# Tuning a minibinder against rubrerythrin

The target is rubrerythrin from Candidatus Acetothermia bacterium.

Target sequence: MRRSYNIDEILAMAERIERNGVDYYDRAAELTEDEGKKAKLRKLADMERSHEQIFAEMRASQPEERASFDPDGEVGRYLGAIVDGKVFDYRSAPAADLAGKSLVDVYRKAIDLEKDSIIFYLGIRELVPEKLGNAQMDDIIREEMGHIVLLSDDLAAELEG

Starting binder sequence: YSKEEFFKEFFEDLLEKLKITRKALIKYPENSKSNGAGSRKAYERLKSLYKALIEALKQFKELLKEKGYFSEEFIEELEEELEEEEEELEEEEG

Modelled complex:
């Protein structure tokens, strides 16, 4: 495991996390027969797709930031501490595990994925320079929390029948 | 299924994950900053992380309150727990 990261690598991890979310919700929608529930899952995928694009644009706008200032390796060590708890999970393909799962299982896993995203984004928020749009980070975190509330409502409804 | 029990466990899980991250951050080379400046920076970074999480969870608490699912007493319990974590960090600095 590498101890040092620049800001482009951090944003690439965020982009990958959002892409995993897009794939998860698209696959869940594909496997869901109820048209209303399918539409809700596709809407969640679209929101994650928007977040993926935001991170991709942050990366594309930053040739100077790729050579980010980290003379003591402090950013890398900080991120390494956070990533050790999260990086191995983002390397899995959560969409691949959906075949045969109940909607209850689908919603519970989705909530877990959203929680992991929030932890990671909170950890890197202070590393994203103000000029790069750390205010957009706050908006993304708030939207992820909103996803958890919506998914909890859907989970509760599924458990009640 | 109890929404209050779920969201209480969720808040506790987020705080525990942040505590695990804090432990990993504090473990970066304890000897490389022996003059105190590095330890101060690590502590300030950790404090900033907890403050950011506390603020995000307070905003999430307000979202839960807007939904009307939860008693005011439950919401106050979440806030008190978050504030206790923030106070504990400030005491370590004194």
């Amino acid at each position: 495991m590498r101890r040092s990261y620049n800001i482009d690598e951090i944003l690439a991890m965020a982009e990958r996390i959002e892409r995993n979310g897009v794939d998860y919700y698209d696959r869940a929608a594909e496997l869901t027969e109820d048209e209303g529930k399918k539409a809700k899952l596709r809407k969640l995928a679209d929101m994650e797709r928007s977040h993926e694009q935001i991170f991709a644009e942050m990366r594309a706008s930053q040739p100077e930031e790729r050579a980010s200032f980290d003379p003591d390796g402090e950013v890398g060590r900080y991120l390494g501490a956070i990533v050790d708890g999260k990086v191995f999970d983002y390397r899995s393909a959560p969409a691949a595990d959906l075949a045969g799962k109940s909607l209850v299982d689908v919603y519970r896993k989705a909530i877990d994925l959203e929680k992991d995203s929030i932890i990671f984004y909170l950890g890197i928020r202070e590393l994203v320079p103000e000029k790069l749009g750390n205010a957009q980070m706050d908006d993304i975190i708030r939207e992820e929390m909103g996803h958890i509330v919506l998914l909890s409502d859907d989970l509760a409804a599924e458990l009640e029948g | 299924y109890s929404k209050e029990e779920f969201f209480k466990e969720f808040f506790e899980d987020l705080l525990e994950k942040l505590k695990i991250t804090r432990k990993a951050l504090i473990k970066y080379p304890e000897n490389s900053k022996s003059n105190g400046a590095g330890s101060r920076k690590a502590y300030e970074r950790l404090k900033s992380l907890y403050k950011a999480l506390i603020e995000a969870l307070k905003q999430f608490k307000e979202l839960l309150k807007e939904k009307g699912y939860f008693s005011e007493e439950f919401i106050e319990e979440l806030e008190e727990e978050l504030e206790e974590e923030e106070e504990e960090l400030e005491e370590e600095e004194g």

All structures and binding effects described here are computed predictions, not laboratory measurements.

## 1. L46F

For L46F, the predicted outcome is essentially no change in affinity. Position 46 lies in the binder's second helix, where neither leucine nor the larger phenylalanine keeps a steady hold on the target. Binder T21 gains a contact with target Y78, to no evident benefit. The starting sequence remains the working design.

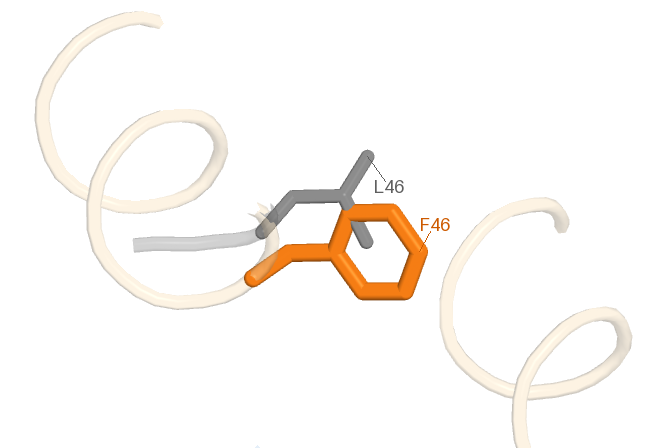
L46F, with the old side chain gray and the new one orange; target residues, blue in close-ups, are too distant to appear here. Only one of the repeated predictions is pictured each time, with dashes for its possible hydrogen bonds; the text goes by what most predictions agree on, which may be fewer bonds.

## 2. Y69W

With Y69W, the mutant is predicted to bind about as tightly as the working design. In a binder loop, Y69 forms a hydrogen bond to target D153. Tryptophan instead rests against target V149 and D153, while binder L63 loses touch with V149. The new packing may roughly offset what is lost, and tyrosine stays.

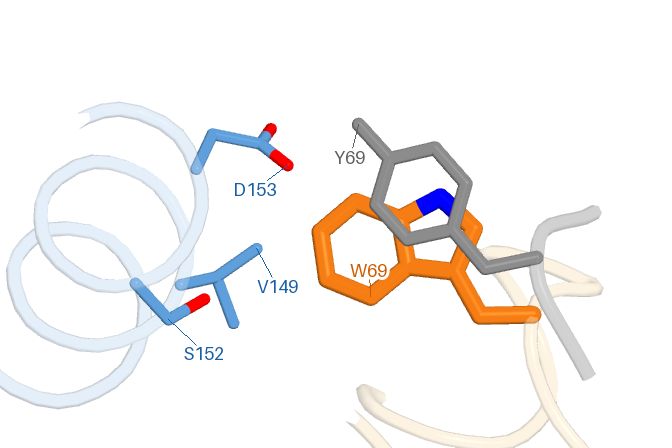
Y69W beside target V149, S152 and D153.

## 3. Y1Q

When Y1Q is introduced into the working design, predicted binding improves greatly. The binder's N-terminal tyrosine lies on a hydrophobic patch formed by target L155, A156 and L159, whereas glutamine finds no lasting partner.

Giving up such packing would ordinarily be a cost, so the explanation may lie elsewhere. In the second helix, binder K41 gains a salt bridge to target D72, and both K41 and binder A42 settle against target E74. Releasing the terminus may let that helix seat better. This mutant becomes the working design.

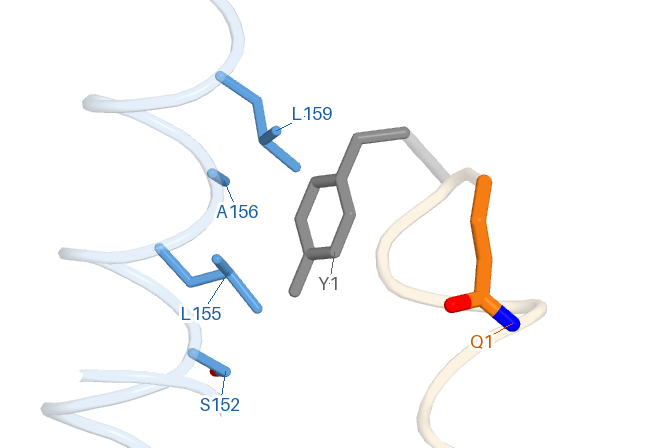
Y1Q with target S152, L155, A156 and L159.

## 4. S2T+K67R

For S2T+K67R, the prediction is a large loss of affinity. Binder position 2 has no stable contact before or after. In the second helix, arginine keeps the contact of K67 with target V149 and adds a salt bridge to target D153. However, the binder shifts, separating its K41 from target D72 and E74 and its L14 from target K115. These losses may outweigh the bridge and the new packing on target E74 and E126, though neither replacement can be blamed alone. Both are dropped.

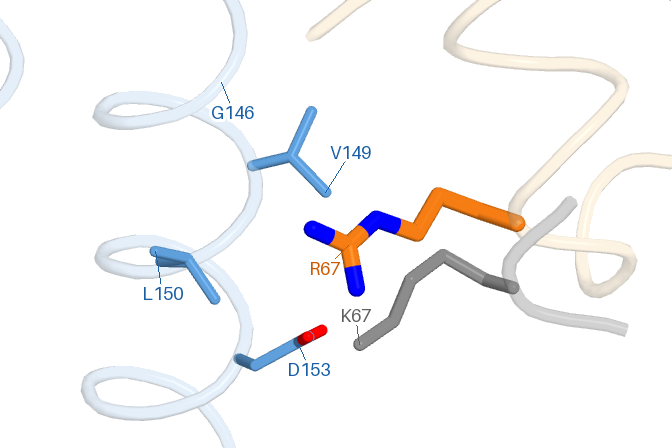
K67R among target G146, V149, L150 and D153.

## 5. D13N

With D13N, the binder is expected to hold the target far more loosely. D13, in the binder's first helix, forms a salt bridge with target K115. Asparagine is nearly the same size but neutral, and it makes no steady contact. Charge therefore seems to be what matters here, and a new contact between binder Y28 and target R77 does not compensate. Aspartate is kept.

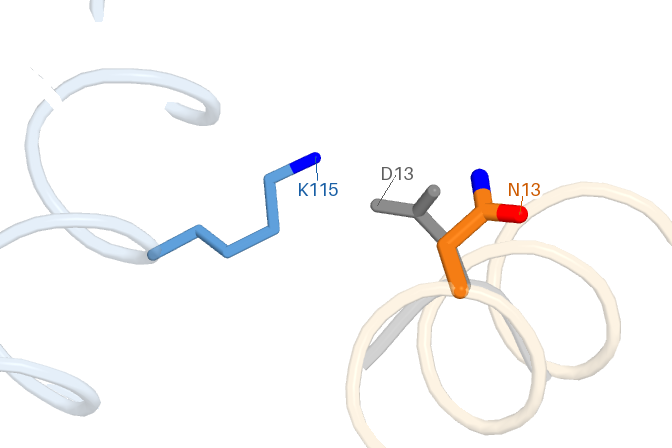
D13N next to target K115.

## 6. G38N

When G38N is introduced, modelled binding declines. G38, in the binder's second helix, makes a backbone hydrogen bond to target R77, whereas asparagine only grazes target D72. The binder repositions, gaining contacts with target I82 and Y78 but losing those of its K41 with target D72 and E74. Having no side chain probably lets glycine approach more closely, and it stays.

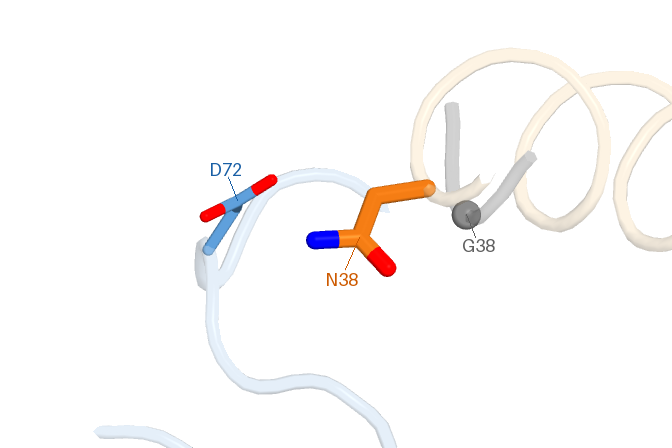
G38N near target D72, with the old binder overlaid on the new pose.

## 7. S39K+R45K

For S39K+R45K, the computed outcome is a steep fall in affinity. Both sites are in the binder's second helix. S39 only brushes target R77, and its replacement has no steady partner. Binder R45 lies against target E74 and Y78 and forms a salt bridge with E74, while lysine there merely skims target L127. Lysine preserves the charge but lacks arginine's broad, flat guanidinium group, a plausible cause that this pair cannot isolate. Neither replacement is kept.

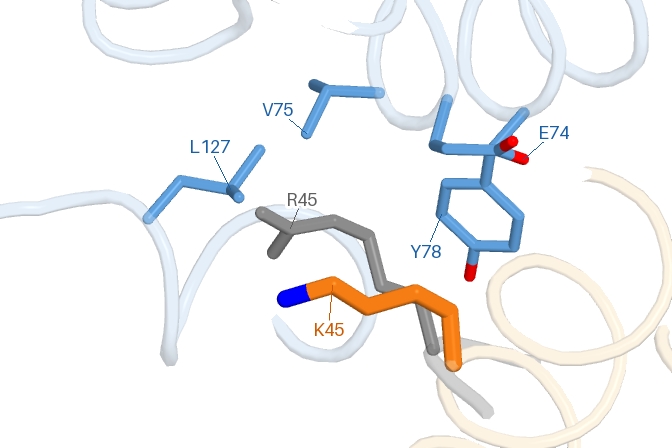
R45K with target E74, V75, Y78 and L127.

## 8. L64I+K67E

With L64I+K67E, the mutant is predicted to bind much more weakly. Both second-helix positions keep their contact with target V149, marginal at 64 and closer at 67. Elsewhere, binder F60 loses its packing on V149, and binder Y69 its hydrogen bond to target D153. A glutamate near that aspartate may be repelled, and beta-branched isoleucine may also disturb the helix. The working design is unchanged.

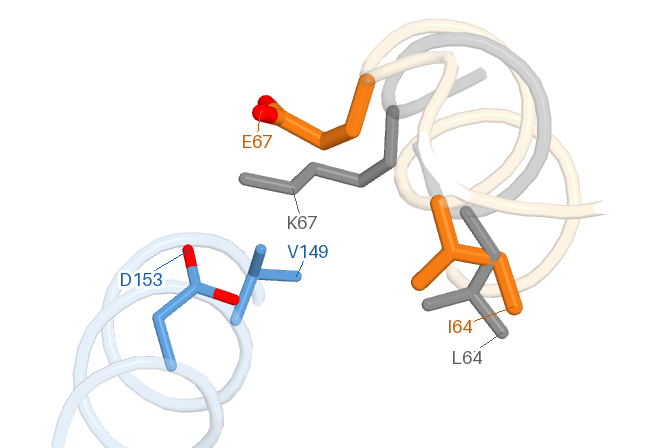
L64I+K67E beside target V149 and D153.

## 9. F6L+L46V

When F6L+L46V enters the working design, predicted binding declines sharply. F6, in the binder's first helix, sits against target I111 and S152, but leucine reaches target L155 instead. Valine at binder position 46 retains the contact with target Y78 that L46 has in the Y1Q design, although binder A42 parts from target E74. Both side chains shrink, so either could leave the interface less well filled. The pair is set aside.

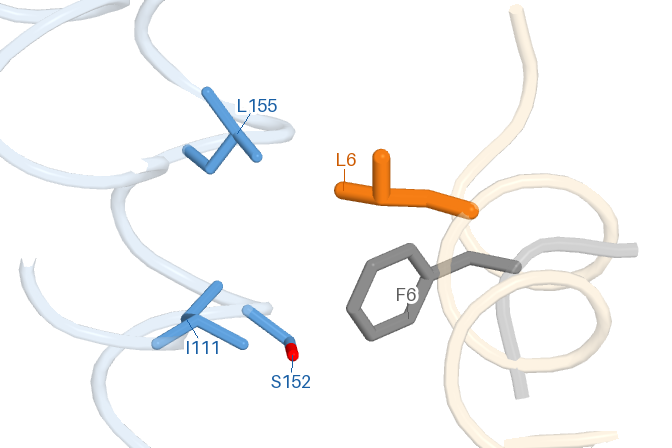
F6L with target I111, S152 and L155.

## 10. N35D+S39G

For N35D+S39G, the predicted outcome is a loss of affinity. Binder loop position 35 has no steady target contact in either form, and position 39 trades a faint touch on target R77 for one on target D72. Binder Y69 even gains packing against target V149. The contacts do not explain this result, and neither replacement is carried forward.

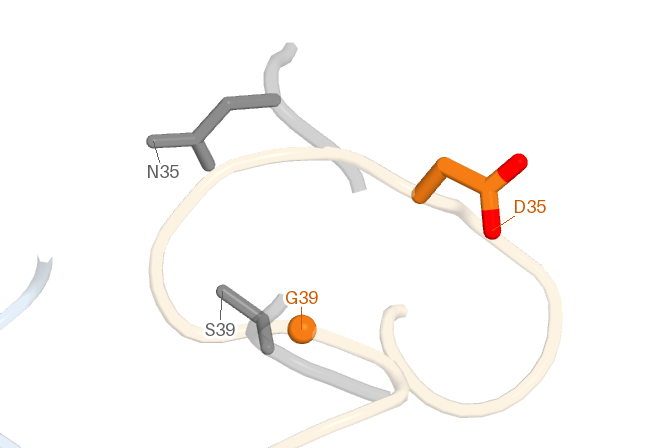
N35D+S39G, with the old binder overlaid on the new pose and no target residue near enough to draw.

## 11. F10Y

With F10Y, the binder is predicted to bind far more loosely. F10, in its first helix, nestles against target K115 and I148. The mutant cannot be placed reliably on the target, so its contacts are unknown. Tyrosine adds only a hydroxyl group, suggesting that this site lacks either the room or a hydrogen-bonding partner for it. Phenylalanine remains.

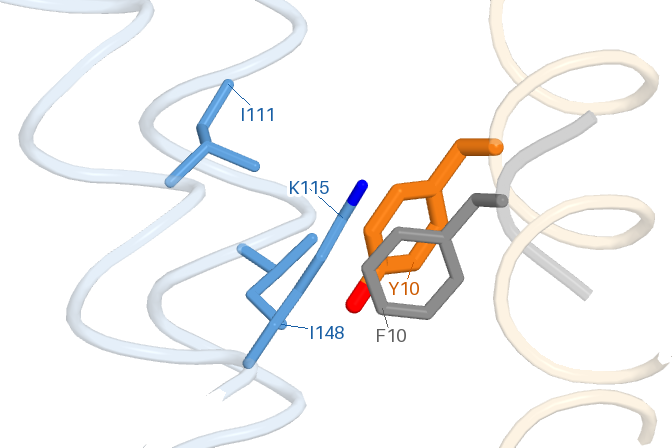
F10Y among target I111, K115 and I148.

## 12. L46F

When L46F is introduced into the working design that now carries Y1Q, computed binding declines. Here binder L46 leans on target Y78. Phenylalanine loses that contact, although binder L18 gains one with target I119. The same replacement is neutral in the starting design, where leucine has no steady contact to lose, so its cost appears to depend on how the second helix is seated. Leucine is retained.

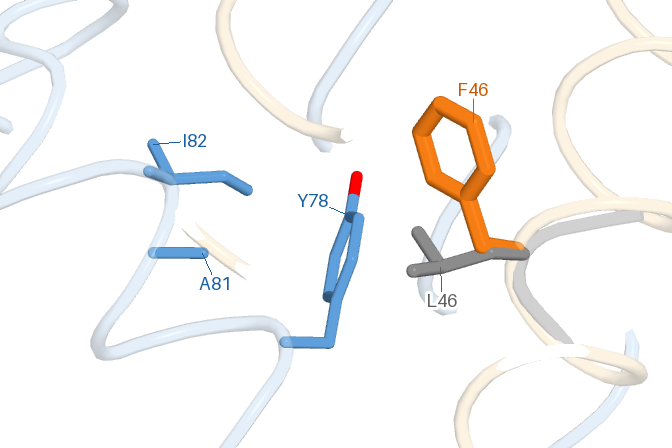
L46F with target Y78, A81 and I82.

## 13. A42K

For A42K, the prediction is a large drop in affinity. A42, in the binder's second helix, tucks against target E74. Lysine might seem a natural partner for that glutamate, yet no dependable model of the complex emerges. The likely inference is that a spot suited to a methyl group cannot take a long charged chain, especially with target R77 nearby. Alanine stays.

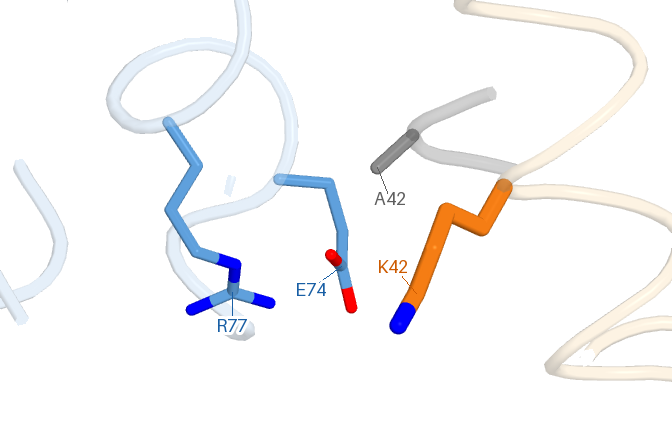
A42K beside target E74 and R77.

## 14. F7L

With F7L, the mutant is expected to bind more loosely. Both side chains, in the binder's first helix, touch target S152, but the binder as a whole moves. Its K41 leaves target D72 and E74, and its R45 loses the salt bridge to E74. New contacts from binder Y28 to target E74 and from R45 to target V75 apparently do not make up for the lost charge pairs. The replacement is dropped.

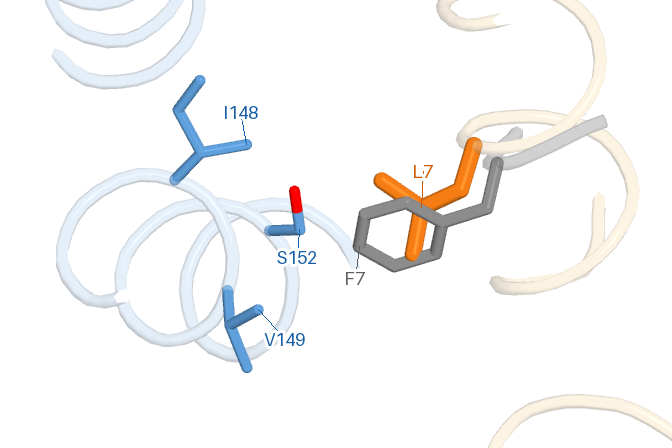
F7L with target I148, V149 and S152.

## 15. R45K+L49I

When R45K+L49I is introduced, predicted binding falls steeply. In the working design, R45 engages target E74 and Y78, while L49, a turn further along the second helix, covers target Y78, L122 and G123. The mutant's placement is too uncertain to assign contacts. Both mutants containing R45K fare much worse, which points toward a need for arginine, but isoleucine's different branching could also contribute. Neither replacement is adopted.

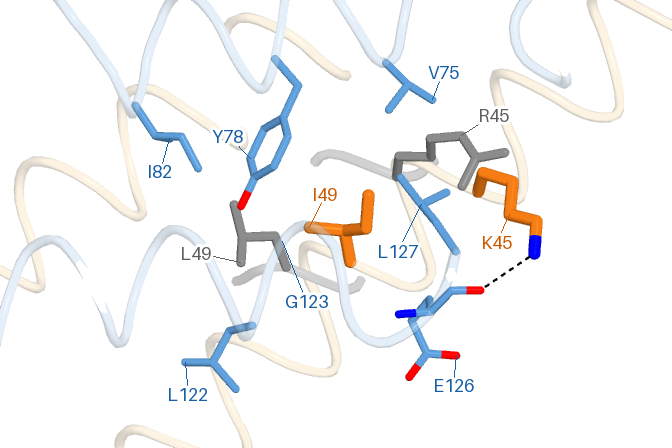
R45K+L49I with target V75, Y78, I82, L122, G123, E126 and L127.

## 16. K3L+E93A

For K3L+E93A, the predicted outcome is a gain of affinity. K3, in the binder's first helix, forms a salt bridge with target D153. Leucine gives that up and covers target L155, A156 and L159, the hydrophobic patch vacated by Y1Q. Binder F6 gains contacts with target R108 and L155, and binder F7 with target I111, while the second helix loses some packing on target L122 and G123.

Position 93, in the binder's third helix, has no steady target contact before or after. Leucine is thus the likelier contributor, although it is not tested alone. Both replacements join the working design.

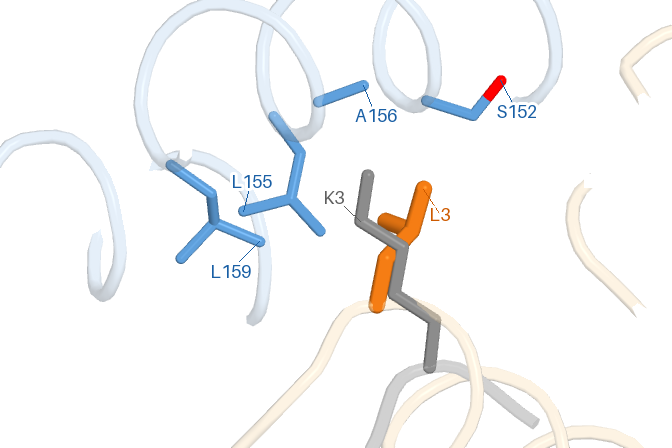
K3L with target S152, L155, A156 and L159, the old binder overlaid on the new pose.

## 17. L46F+S48N

With L46F+S48N, the binder is modelled as binding far less tightly. In its second helix, L46 now rests on target Y78 and A81, and S48 forms a hydrogen bond to target E126. Their replacements only graze Y78 and E126, respectively, and binder I20 loses contact with target G85. Both larger side chains may fit poorly, but their shares of the loss cannot be separated. The pair is discarded.

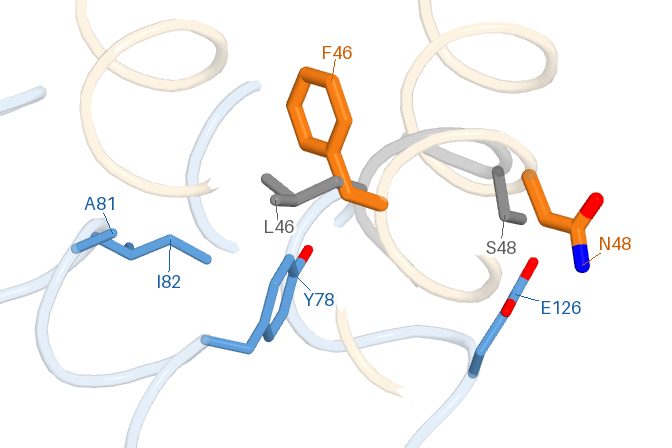
L46F+S48N with target Y78, A81, I82 and E126.

## The resulting design and what the target favors

The best design overall carries Y1Q+K3L+E93A. It is predicted to bind far better than the starting binder, and its interface is modelled with confidence.

Final binder sequence: QSLEEFFKEFFEDLLEKLKITRKALIKYPENSKSNGAGSRKAYERLKSLYKALIEALKQFKELLKEKGYFSEEFIEELEEELEEEEEELEEEAG

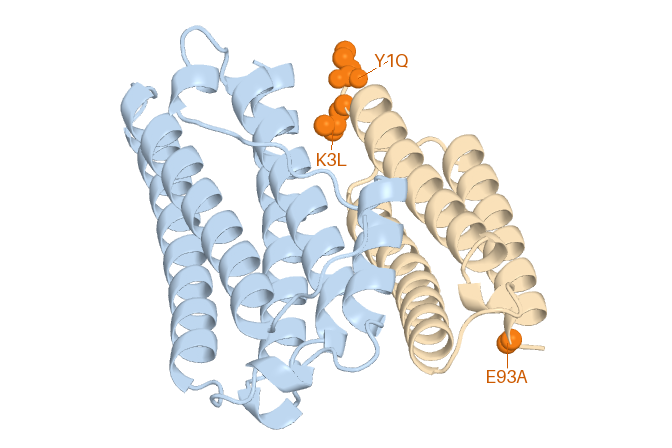
The whole final complex, with the target pale blue, the binder pale orange and the side chains of Y1Q+K3L+E93A as orange spheres.

Along the binder's first helix, the predictions favor a hydrophobic face. L3 covers target L155, A156 and L159, while F6, F7 and F10 gather around target I111. Beside them, binder D13 supplies a negative charge for target K115. At position 1, glutamine is preferred to tyrosine, and in the final model it contacts target R108.

Along the second helix, they favor small residues at 38 and 42, near target E74 and R77, and leucines at 46 and 49 against target Y78. Binder K41 and R45 provide positive charge for the target's acidic D72 and E74, and binder S48 hydrogen-bonds to target E126. Further along, binder F60 and L63 cover the nonpolar surface around target M145, I148 and V149, while binder K67 and Y69 make polar bonds to target D153.

The predictions argue against adding bulk at binder positions 38, 42 or an engaged 46, adding a hydroxyl at 10, shrinking 7, or neutralizing 13. Paired replacements also cast doubt on leucine at 6, lysine at 45, asparagine at 48, and arginine or glutamate at 67. Throughout, they favor keeping both helices well seated, since an attractive local contact can come with greater losses elsewhere.